# Reading an Interface One Variant at a Time: A Minibinder on an Alpha/Beta Barrel

The target, a stress-response A/B barrel domain-containing protein, is shown here as a sequence that may be only one domain of it. The binder is a minibinder of 74 residues. Every structure, contact and outcome below is computed; nobody has measured whether any of these designs binds.

Target sequence: MADRVHRVTMFKLPNPAAQQKLIDAYKTVDATNQKDGKPYILSLAVGVAEEDPRAQGYTVVCKTEFASMDDLKYYDESCAAHKNLKATAKELGVEGIMTVFFKPQLLGSSA

Starting binder, the first incumbent: NGFMTFEEVFYEMAIFRDEFARNSPEKYVEFRRTENELIEVRRRSKAAGDGSEESKAADEERRRLTSEFLVLKL

In silico complex, binder last:
């Protein structure tokens, strides 16, 4: 649990129809991701950002979790499911992307 | 609108150039192709003059190529 690497990508994508296409593409990533024939993305959450001036134009957020930095590197460089997502994103009119990744120093509980 | 100008996209690309070249060979191939196309589109845009159909086509190409660069951050 504390060993997981978390990855967050945020998109500036103002067109609502394009937002839904991106979310659908992430649903396909969740359904089809594999490494050595096995699913390897331990968690995937994607959604439309709620309206808030602090969002600064970011409209879609995806959070993924991996077992290791090696799996994150595989996602970045080799994963066929992710390459298909990237191909889709190229056509959607994305105006900005921010990606960060981290190993949590705390996993707090919530309801 | 929210699309970056040529200057803005080239500035941001410069931030990532060395990292892609050093650590991300697949991304660097796409980065270089996108950079070369953007340079050519900028040249065509400058030659066409403001308001022309060629200038409008260059704007659409700039937007497409900007998106291709941005997804390298994905």
């Amino acid at each position: 649990m504390a060993d997981r690497v978390h990855r967050v990508t945020m998109f500036k994508l103002p067109n609502p129809a394009a937002q839904q296409k991106l979310i659908d593409a992430y649903k396909t990533v969740d359904a089809t991701n594999q490494k050595d024939g096995k699913p390897y993305i331990l968690s995937l959450a994607v959604g439309v950002a709620e309206e808030d001036p602090r969002a600064q134009g970011y409209t879609v957020v995806c959070k993924t979790e991996f077992a290791s930095m090696d799996d994150l590197k595989y996602y970045d460089e080799s994963c066929a499911a992710h390459k298909n997502l990237k191909a889709t994103a190229k056509e959607l009119g994305v105006e900005g992307i921010m990606t960060v990744f981290f190993k949590p120093q705390l996993l707090g509980s919530s309801a | 609108n929210g699309f970056m100008t040529f200057e803005e996209v080239f500035y941001e690309m410069a931030i990532f150039r060395d990292e892609f070249a050093r650590n991300s060979p697949e991304k660097y191939v796409e980065f270089r192709r996108t950079e070369n196309e953007l340079i050519e589109v900028r040249r065509r845009s400058k030659a066409a003059g403001d308001g022309s159909e060629e200038s409008k086509a260059a704007d659409e190409e700039r937007r497409r190529l900007t998106s291709e660069f941005l997804v390298l951050k994905l």

The site on the target combines three surfaces. A helix offers His82, Leu85, Lys86, Ala89, Lys90, Glu91 and Leu92, with Tyr26 on another helix. Strands offer Arg7, Thr9, Phe11, Glu95, Gly96, Ile97 and Thr99. Loops add Pro14, Asn15, Gly93 and Val94. The site is therefore part greasy, part charged, with exposed backbone around Gly93 and Val94. The starting binder meets it mostly with its third helix, plus a loop near its start and its last residue.

## Tyrosine in place of Phe3, alanine in place of Leu70

Problem: In the binder's first loop, Phe3 packs against target Glu95. On helix 3, Leu70 covers Val94, Glu95, Gly96 and Ile97. What happens when the first gains a hydroxyl and the second shrinks?

Solution: This variant is a better predicted binder than the start and becomes the incumbent. Tyr3 now reaches Pro14 as well as Glu95, while Ala70 still touches Val94, Gly96 and Ile97. Binder Met4 gains a backbone hydrogen bond to Glu95. A smaller residue 70 may allow a closer fit, but the two mutations are not separated.

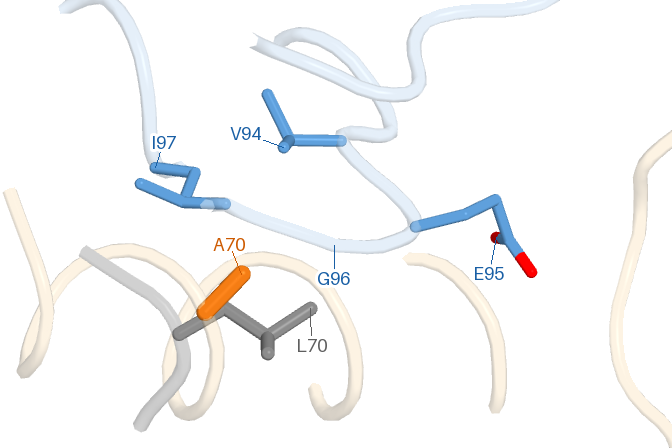
Alanine in place of Leu70, beside target Val94, Glu95, Gly96 and Ile97; the old side chain is gray, the new one orange and the target's residues blue. The close-ups each come from a single predicted structure, whose polar contacts are dashed; a bond that most other predictions lack is treated as absent in the text.

## Lysine in place of Arg63, leucine in place of Ala70

Problem: Arg63, on helix 3, only grazes Gly93 and Glu95; Ala70 sits on Val94, Gly96 and Ile97. Does restoring leucine at 70, with lysine at 63, help?

Solution: By the score this variant is inferior, and the incumbent stays. Leu70 contacts Glu95, Gly96 and Ile97, but Tyr3 loses Pro14 and Met4 loses its backbone hydrogen bond to Glu95. The bulkier leucine may disturb the neighboring loop, though Lys63, left without steady contact, could contribute.

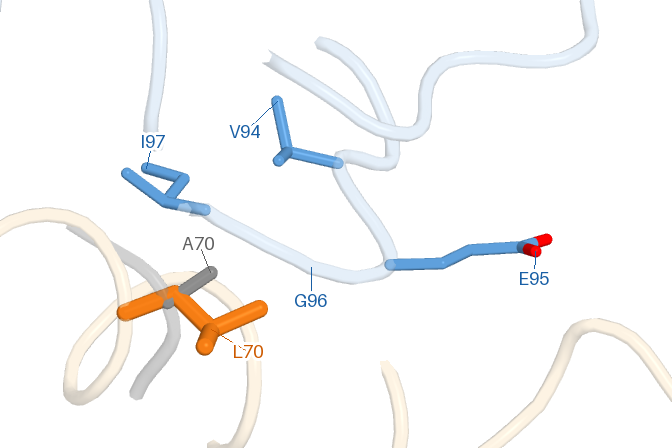
Leucine in place of Ala70, with target Val94, Glu95, Gly96 and Ile97.

## Glutamate in place of Tyr3, tyrosine in place of Glu68

Problem: Tyr3 packs on Pro14 and Glu95, and Glu68 on helix 3 lies against Lys90. Can the loop take a negative charge while the helix takes an aromatic ring?

Solution: The result is a poorer predicted binder, so the incumbent is kept. Tyr68 holds Lys90 and adds a hydrogen bond to Glu91, yet Glu3 scarcely meets Glu95 and leaves Pro14. Like charges at Glu3 and Glu95 probably repel.

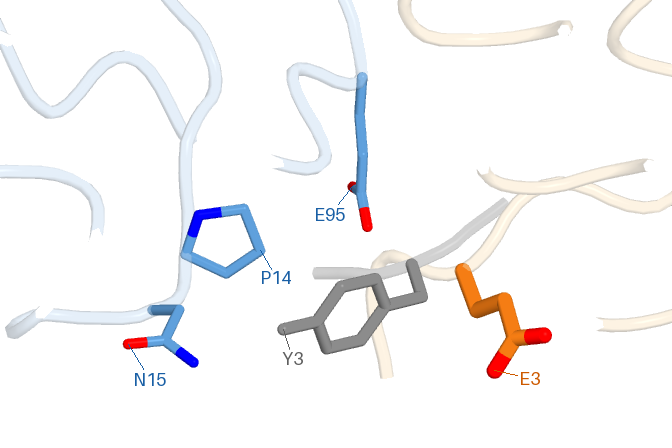
Glutamate in place of Tyr3, near target Pro14, Asn15 and Glu95.

## Tyrosine in place of Ser67, tryptophan in place of Ala70

Problem: Ser67, on helix 3, uses its side chain to hydrogen-bond the target backbone at Ala89, Lys90 and Val94. Ala70 nestles on Val94, Gly96 and Ile97. Is there room for two large aromatics?

Solution: Much the poorer predicted binder, this variant leaves the incumbent in place. The model settles on no trustworthy placement, so new contacts cannot be read. Sheer bulk where two small residues sat is the likely reason.

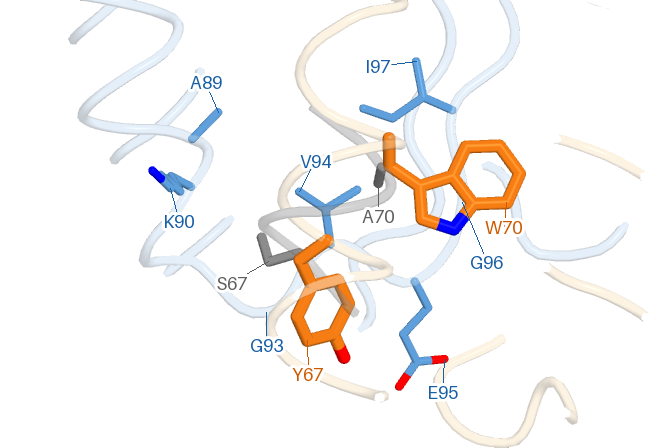
Tyrosine in place of Ser67 and tryptophan in place of Ala70, with target residues from Ala89 to Ile97.

## Valine in place of Ala70, histidine in place of Lys73

Problem: Ala70 keeps its place on Val94, Gly96 and Ile97. Lys73, near the end of helix 3, packs on Ile97, and its backbone hydrogen-bonds Thr99. Would a modest enlargement at 70 and a ring at 73 be accepted?

Solution: The variant is far inferior by the score and is set aside. Its binding pose is too uncertain to yield contacts. Valine is bulkier than alanine, which may matter, but histidine could equally be at fault.

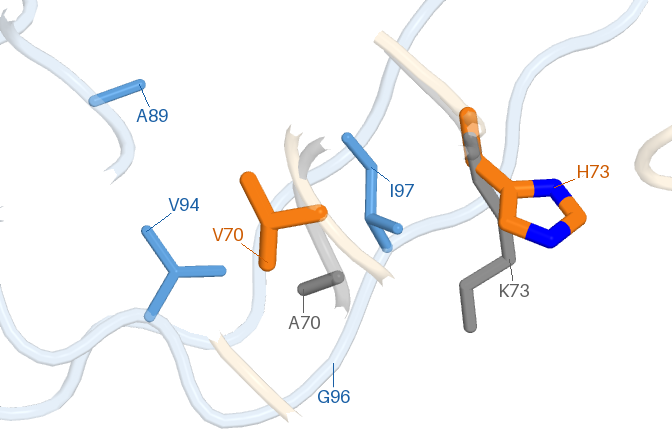
Valine in place of Ala70 and histidine in place of Lys73, with target Ala89, Val94, Gly96 and Ile97.

## Glutamate in place of Asn1, tyrosine in place of Arg63

Problem: Asn1 grazes Pro14 from the first loop, and Arg63 grazes Gly93 and Glu95. Can a ring at 63 turn a faint touch into a firm one?

Solution: It does, yet the variant is a far poorer predicted binder, and the incumbent remains. Tyr63 packs on Gly93 and hydrogen-bonds its backbone. Meanwhile Tyr3 loses Pro14, Met4 loses its backbone hydrogen bond to Glu95, and Glu1 touches nothing steadily. The large ring may push the nearby loop away.

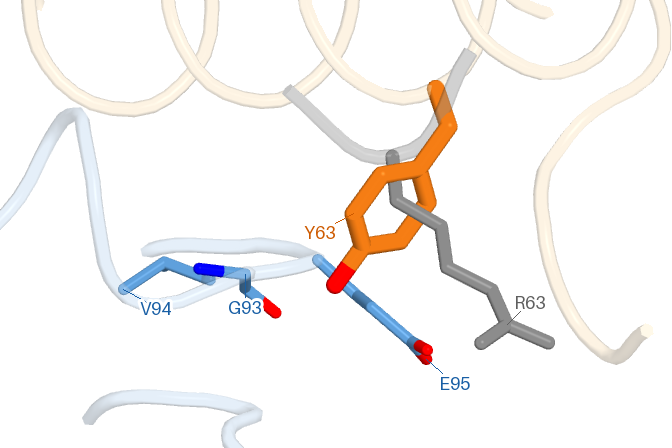
Tyrosine in place of Arg63, with target Gly93, Val94 and Glu95.

## Leucine in place of Phe31, phenylalanine in place of Lys73

Problem: Phe31, on helix 2, has no steady target contact. Lys73 packs on Ile97 while its backbone hydrogen-bonds Thr99. What does exchanging that charge for a greasy ring do?

Solution: Here the variant is superior by the score and becomes the new incumbent. Phe73 keeps both the packing on Ile97 and the backbone bond to Thr99. A nonpolar ring probably suits Ile97 better than a charged chain, though Leu31 may help from outside the interface.

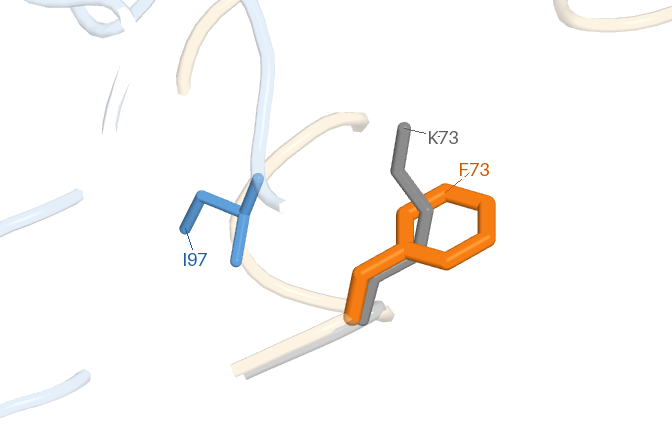
Phenylalanine in place of Lys73, facing target Ile97.

## Methionine in place of Tyr3, phenylalanine in place of Leu74

Problem: Tyr3 packs on Pro14 and Glu95. Leu74, the binder's last residue, sits on Phe11, Leu85 and Lys86. Does a larger end residue, able to cover more surface, pay off?

Solution: Despite wider coverage, this is a poorer predicted binder, and the incumbent holds. Phe74 reaches Thr9, Phe11, Tyr26, His82, Leu85, Lys86, Ala89 and Ile97, and its backbone hydrogen-bonds Arg7. Met3, however, barely meets Glu95, and Met4 loses its contacts there. The weakened loop may outweigh the added packing.

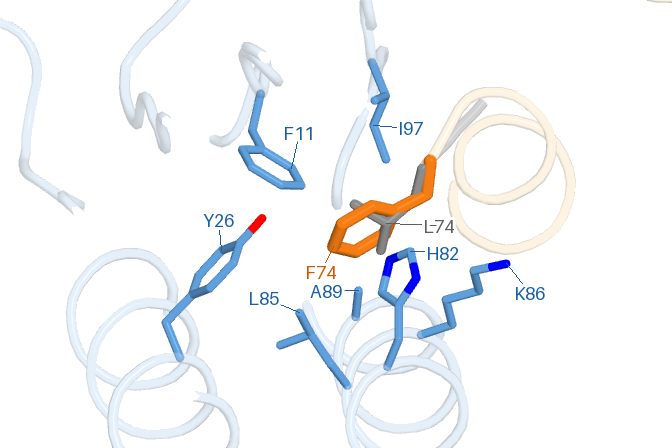
Phenylalanine in place of Leu74, among target Phe11, Tyr26, His82, Leu85, Lys86, Ala89 and Ile97.

## Asparagine in place of Gly2, asparagine in place of Ser67

Problem: Gly2 brushes Pro14 and Glu95. Ser67 packs on Lys90 and Gly93 and hydrogen-bonds the backbone of Gly93 and Val94. Can a longer polar side chain do the serine's job?

Solution: The two designs are level by the score, so the incumbent is retained. Asn67 hydrogen-bonds the backbone of Ala89, Leu92 and Gly93, and Asn2 packs on Pro14; Glu68 loses its packing on Lys90. Asparagine is polar like serine, which plausibly explains the even result.

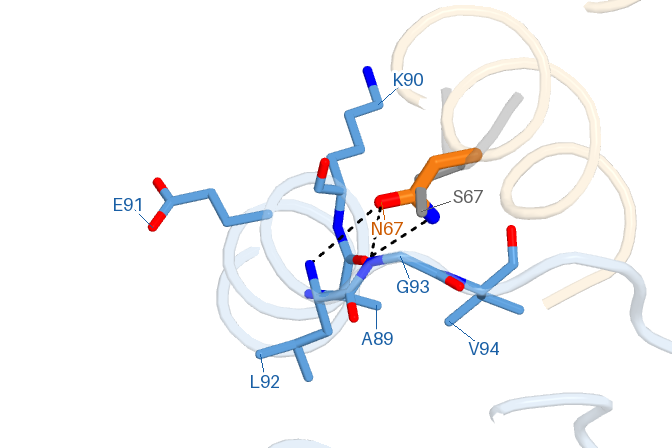
Asparagine in place of Ser67, with target residues from Ala89 to Val94.

## Aspartate in place of Glu7, lysine in place of Arg64

Problem: Glu7, on helix 1, has no steady target contact. Arg64, on helix 3, only grazes Lys90 and Glu91. Does a different positive residue at 64 engage the target more firmly?

Solution: The variant is a better predicted binder and takes over as incumbent. Lys64 forms a salt bridge with Glu91, a natural pairing of opposite charges and the likeliest reason. Asp7 still touches nothing on the target, but its share cannot be excluded.

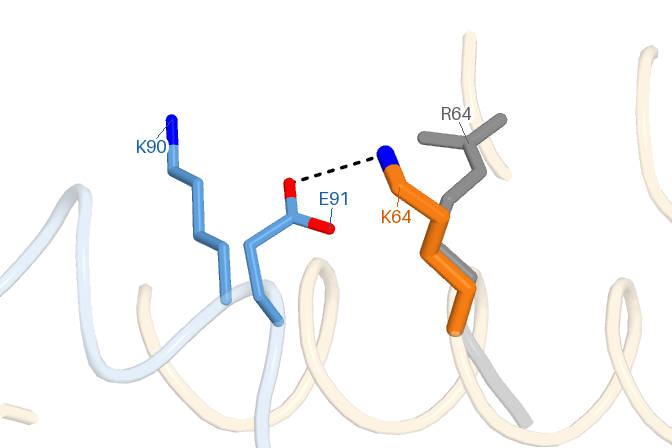
Lysine in place of Arg64, with target Lys90 and Glu91.

## Methionine in place of Gly2, leucine in place of Ser67

Problem: Gly2 lightly touches Pro14 and Glu95. Ser67 hydrogen-bonds the backbone of Ala89, Lys90, Gly93 and Val94. Can greasy side chains replace that polar anchoring?

Solution: By a wide margin, this variant is inferior by the score; the incumbent stands. The binder shifts on the target. Met2 gains contacts with Glu95 and Gly96, but Leu67 only packs on Lys90 and Val94. Leucine's side chain cannot hydrogen-bond, which probably costs the anchor.

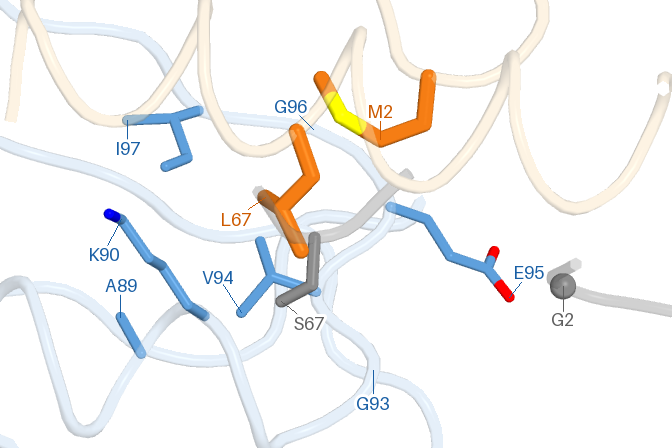
Leucine in place of Ser67 and methionine in place of Gly2, with target Ala89, Lys90 and Gly93 to Ile97.

## Lysine in place of Arg63, arginine in place of Glu68

Problem: Arg63 barely meets Gly93, and Glu68 packs on Lys90. Does reversing the charge beside a target lysine matter?

Solution: Hardly: the variant is an equal predicted binder, and the incumbent is unchanged. Lys63 still grazes Gly93, and Arg68 still packs on Lys90. The preserved packing may offset any repulsion between like charges.

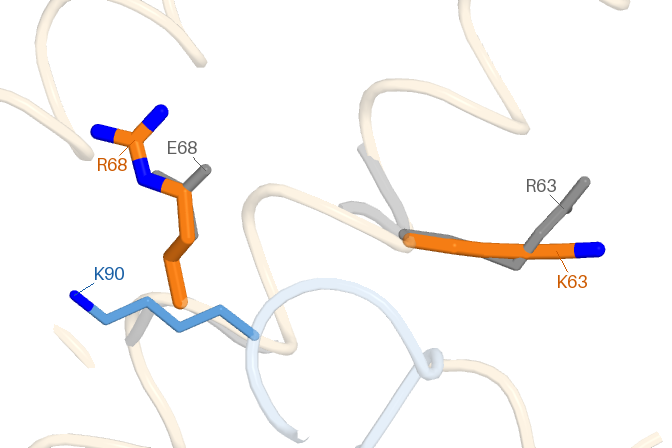
Arginine in place of Glu68 and lysine in place of Arg63, near target Lys90.

## Histidine in place of Phe16, arginine in place of Glu68

Problem: Phe16, on helix 1, has no steady target contact, while Glu68 packs on Lys90. Does the same charge reversal behave differently with another partner?

Solution: Again nothing separates the two by the score, and the incumbent stays. Arg68 keeps Lys90, and His16 remains away from the target. With the contacts this similar, a level outcome is unsurprising.

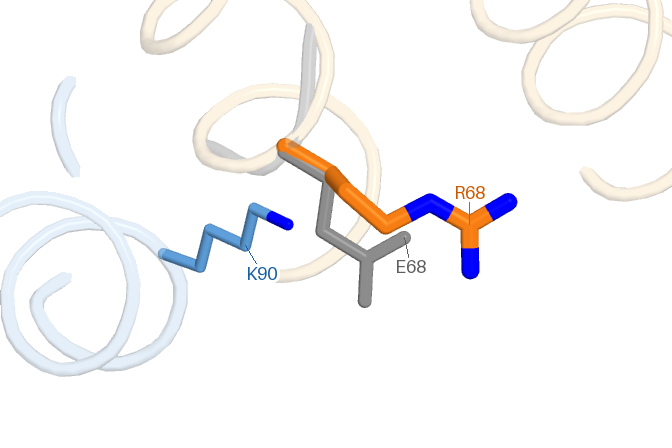
Arginine in place of Glu68, near target Lys90.

## Lysine in place of Thr66, valine in place of Phe73

Problem: Thr66, on helix 3, packs on Glu95. Phe73 packs on Ile97, with its backbone bonded to Thr99. Can a smaller greasy residue stand in for the ring?

Solution: The variant is a far poorer predicted binder and is dropped. No dependable pose emerges. Valine offers less surface to Ile97, a possible reason, but Lys66 changes at the same time.

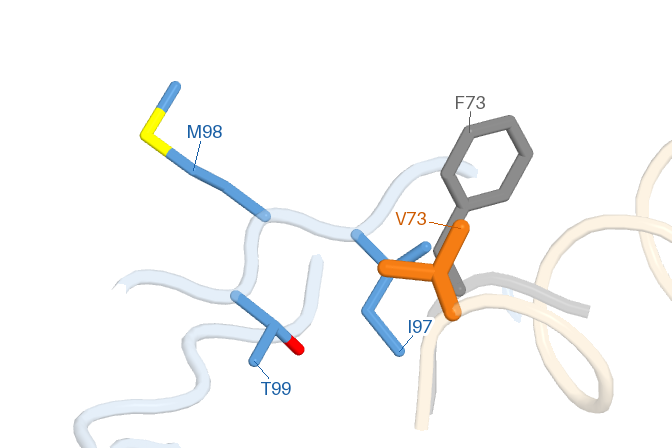
Valine in place of Phe73, with target Ile97, Met98 and Thr99.

## Lysine in place of Glu30, methionine in place of Phe73

Problem: Glu30, on helix 2, has no steady target contact; Phe73 covers Ile97. Would a long, flexible greasy chain serve as well as the ring?

Solution: Far inferior by the score, the variant does not displace the incumbent. The predicted placement is unreliable, so the contacts leave the result unexplained. Methionine's lack of a ring is only a candidate cause.

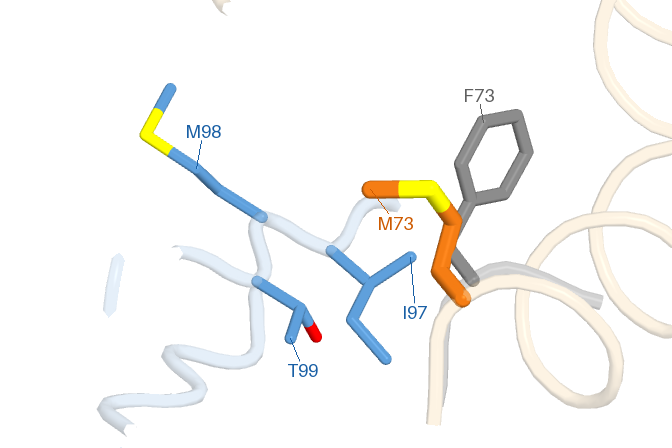
Methionine in place of Phe73, with target Ile97, Met98 and Thr99.

## Threonine in place of Ser67, tyrosine in place of Phe73

Problem: Ser67 anchors to the backbone from Ala89 to Val94, and Phe73 packs on Ile97. Both replacements are close relatives: one adds a methyl, the other a hydroxyl. Are they close enough?

Solution: Evidently not in the model: this is a much poorer predicted binder, and the incumbent remains. Its pose cannot be trusted. Added bulk at 67 or polarity beside Ile97 may be to blame, and nothing here tells which.

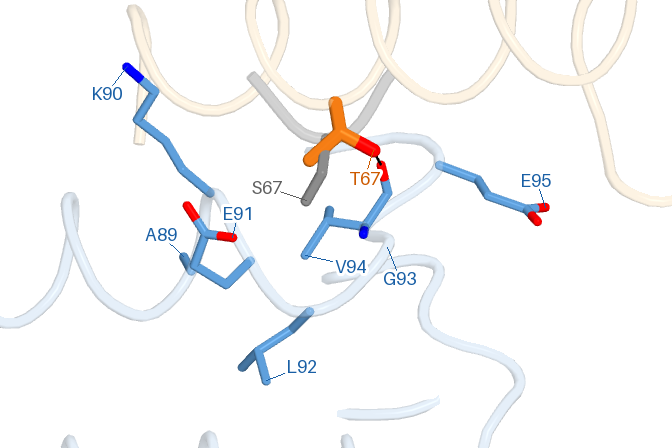
Threonine in place of Ser67, with target residues from Ala89 to Glu95.

## Lysine in place of Tyr3, isoleucine in place of Phe73

Problem: Tyr3 packs on Pro14 and Glu95; Phe73 packs on Ile97. Could a positive charge facing Glu95 combine with a branched greasy residue facing Ile97?

Solution: The variant falls far short of the incumbent by the score and is not carried forward. Without a confident placement, no salt bridge to Glu95 can be claimed. Losing both aromatic rings may be the cause.

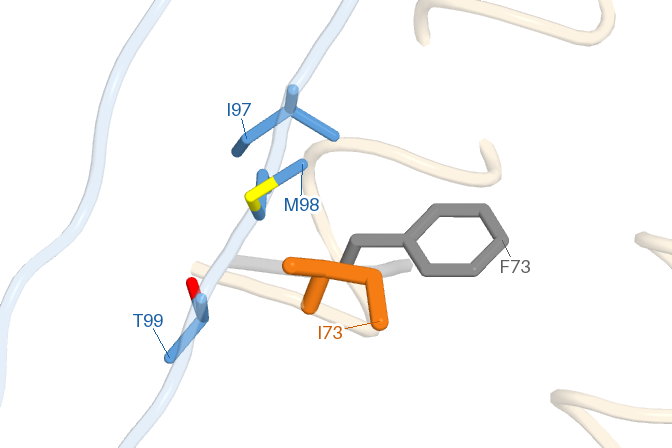
Isoleucine in place of Phe73, with target Ile97, Met98 and Thr99.

## Phenylalanine in place of Arg63, valine in place of Ser67

Problem: Arg63 grazes Gly93, while Ser67 hydrogen-bonds the backbone from Ala89 to Val94. Can packing make up for polar contacts here?

Solution: It cannot, by the prediction: the variant is a far poorer binder in the model, and the incumbent stays. Phe63 packs on Gly93 and Val67 on Lys90 and Gly93, but Tyr3 loses Pro14 and Met4 loses Glu95. Valine's side chain cannot form Ser67's hydrogen bonds, a probable cause.

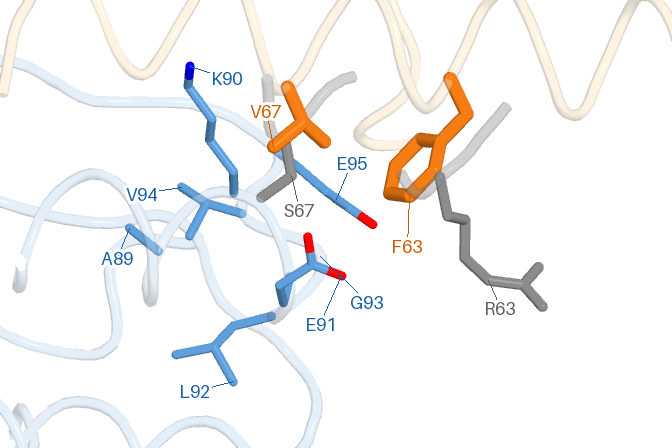
Valine in place of Ser67 and phenylalanine in place of Arg63, with target residues from Ala89 to Glu95.

## The design left standing

The overall best is the variant with Asp7 and Lys64, which also carries Tyr3, Ala70, Leu31 and Phe73. It is a far better predicted binder than the start, and its modelled interface is confident.

Final binder: NGYMTFDEVFYEMAIFRDEFARNSPEKYVELRRTENELIEVRRRSKAAGDGSEESKAADEERRKLTSEFAVLFL

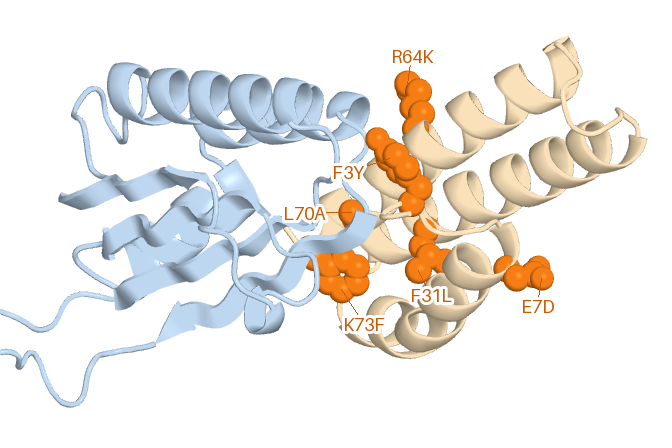
The whole final complex, with the target pale blue, the binder pale orange and the side chains that differ from the start as orange spheres.

## What this target wants from a binder

The predictions favor a third helix that lies close to the target, supported by the first loop. Position 67 carries the polar anchor: serine or asparagine can hydrogen-bond the exposed backbone between Ala89 and Val94. Leucine, valine, threonine and tyrosine all accompany large losses, always alongside another mutation.

Position 70 favors alanine against Val94, Gly96 and Ile97; leucine, valine and tryptophan all appear in poorer variants. Position 73 favors phenylalanine on Ile97. Valine, isoleucine, methionine and tyrosine each coincide with a collapse in confidence, so neither greasiness nor a ring alone seems to suffice.

In the first loop, tyrosine at 3 suits Pro14 and Glu95, while glutamate, methionine and lysine do less well in their pairings. Position 64 favors lysine, which can pair with Glu91. Position 68 is forgiving: glutamate and arginine both pack on Lys90 with no clear difference. At 63, arginine or lysine is the safer choice, since both variants with an aromatic there fare far worse as the first loop loses contacts.

What to avoid, then, is bulk at 67 and 70, greasy side chains at 67, and any gain that loosens the first loop. Phenylalanine at 74 touches more of the target yet sits in a poorer variant, a reminder that more contact is not always a better prediction. Since nearly all these mutations come in pairs, each preference is a lead to test singly.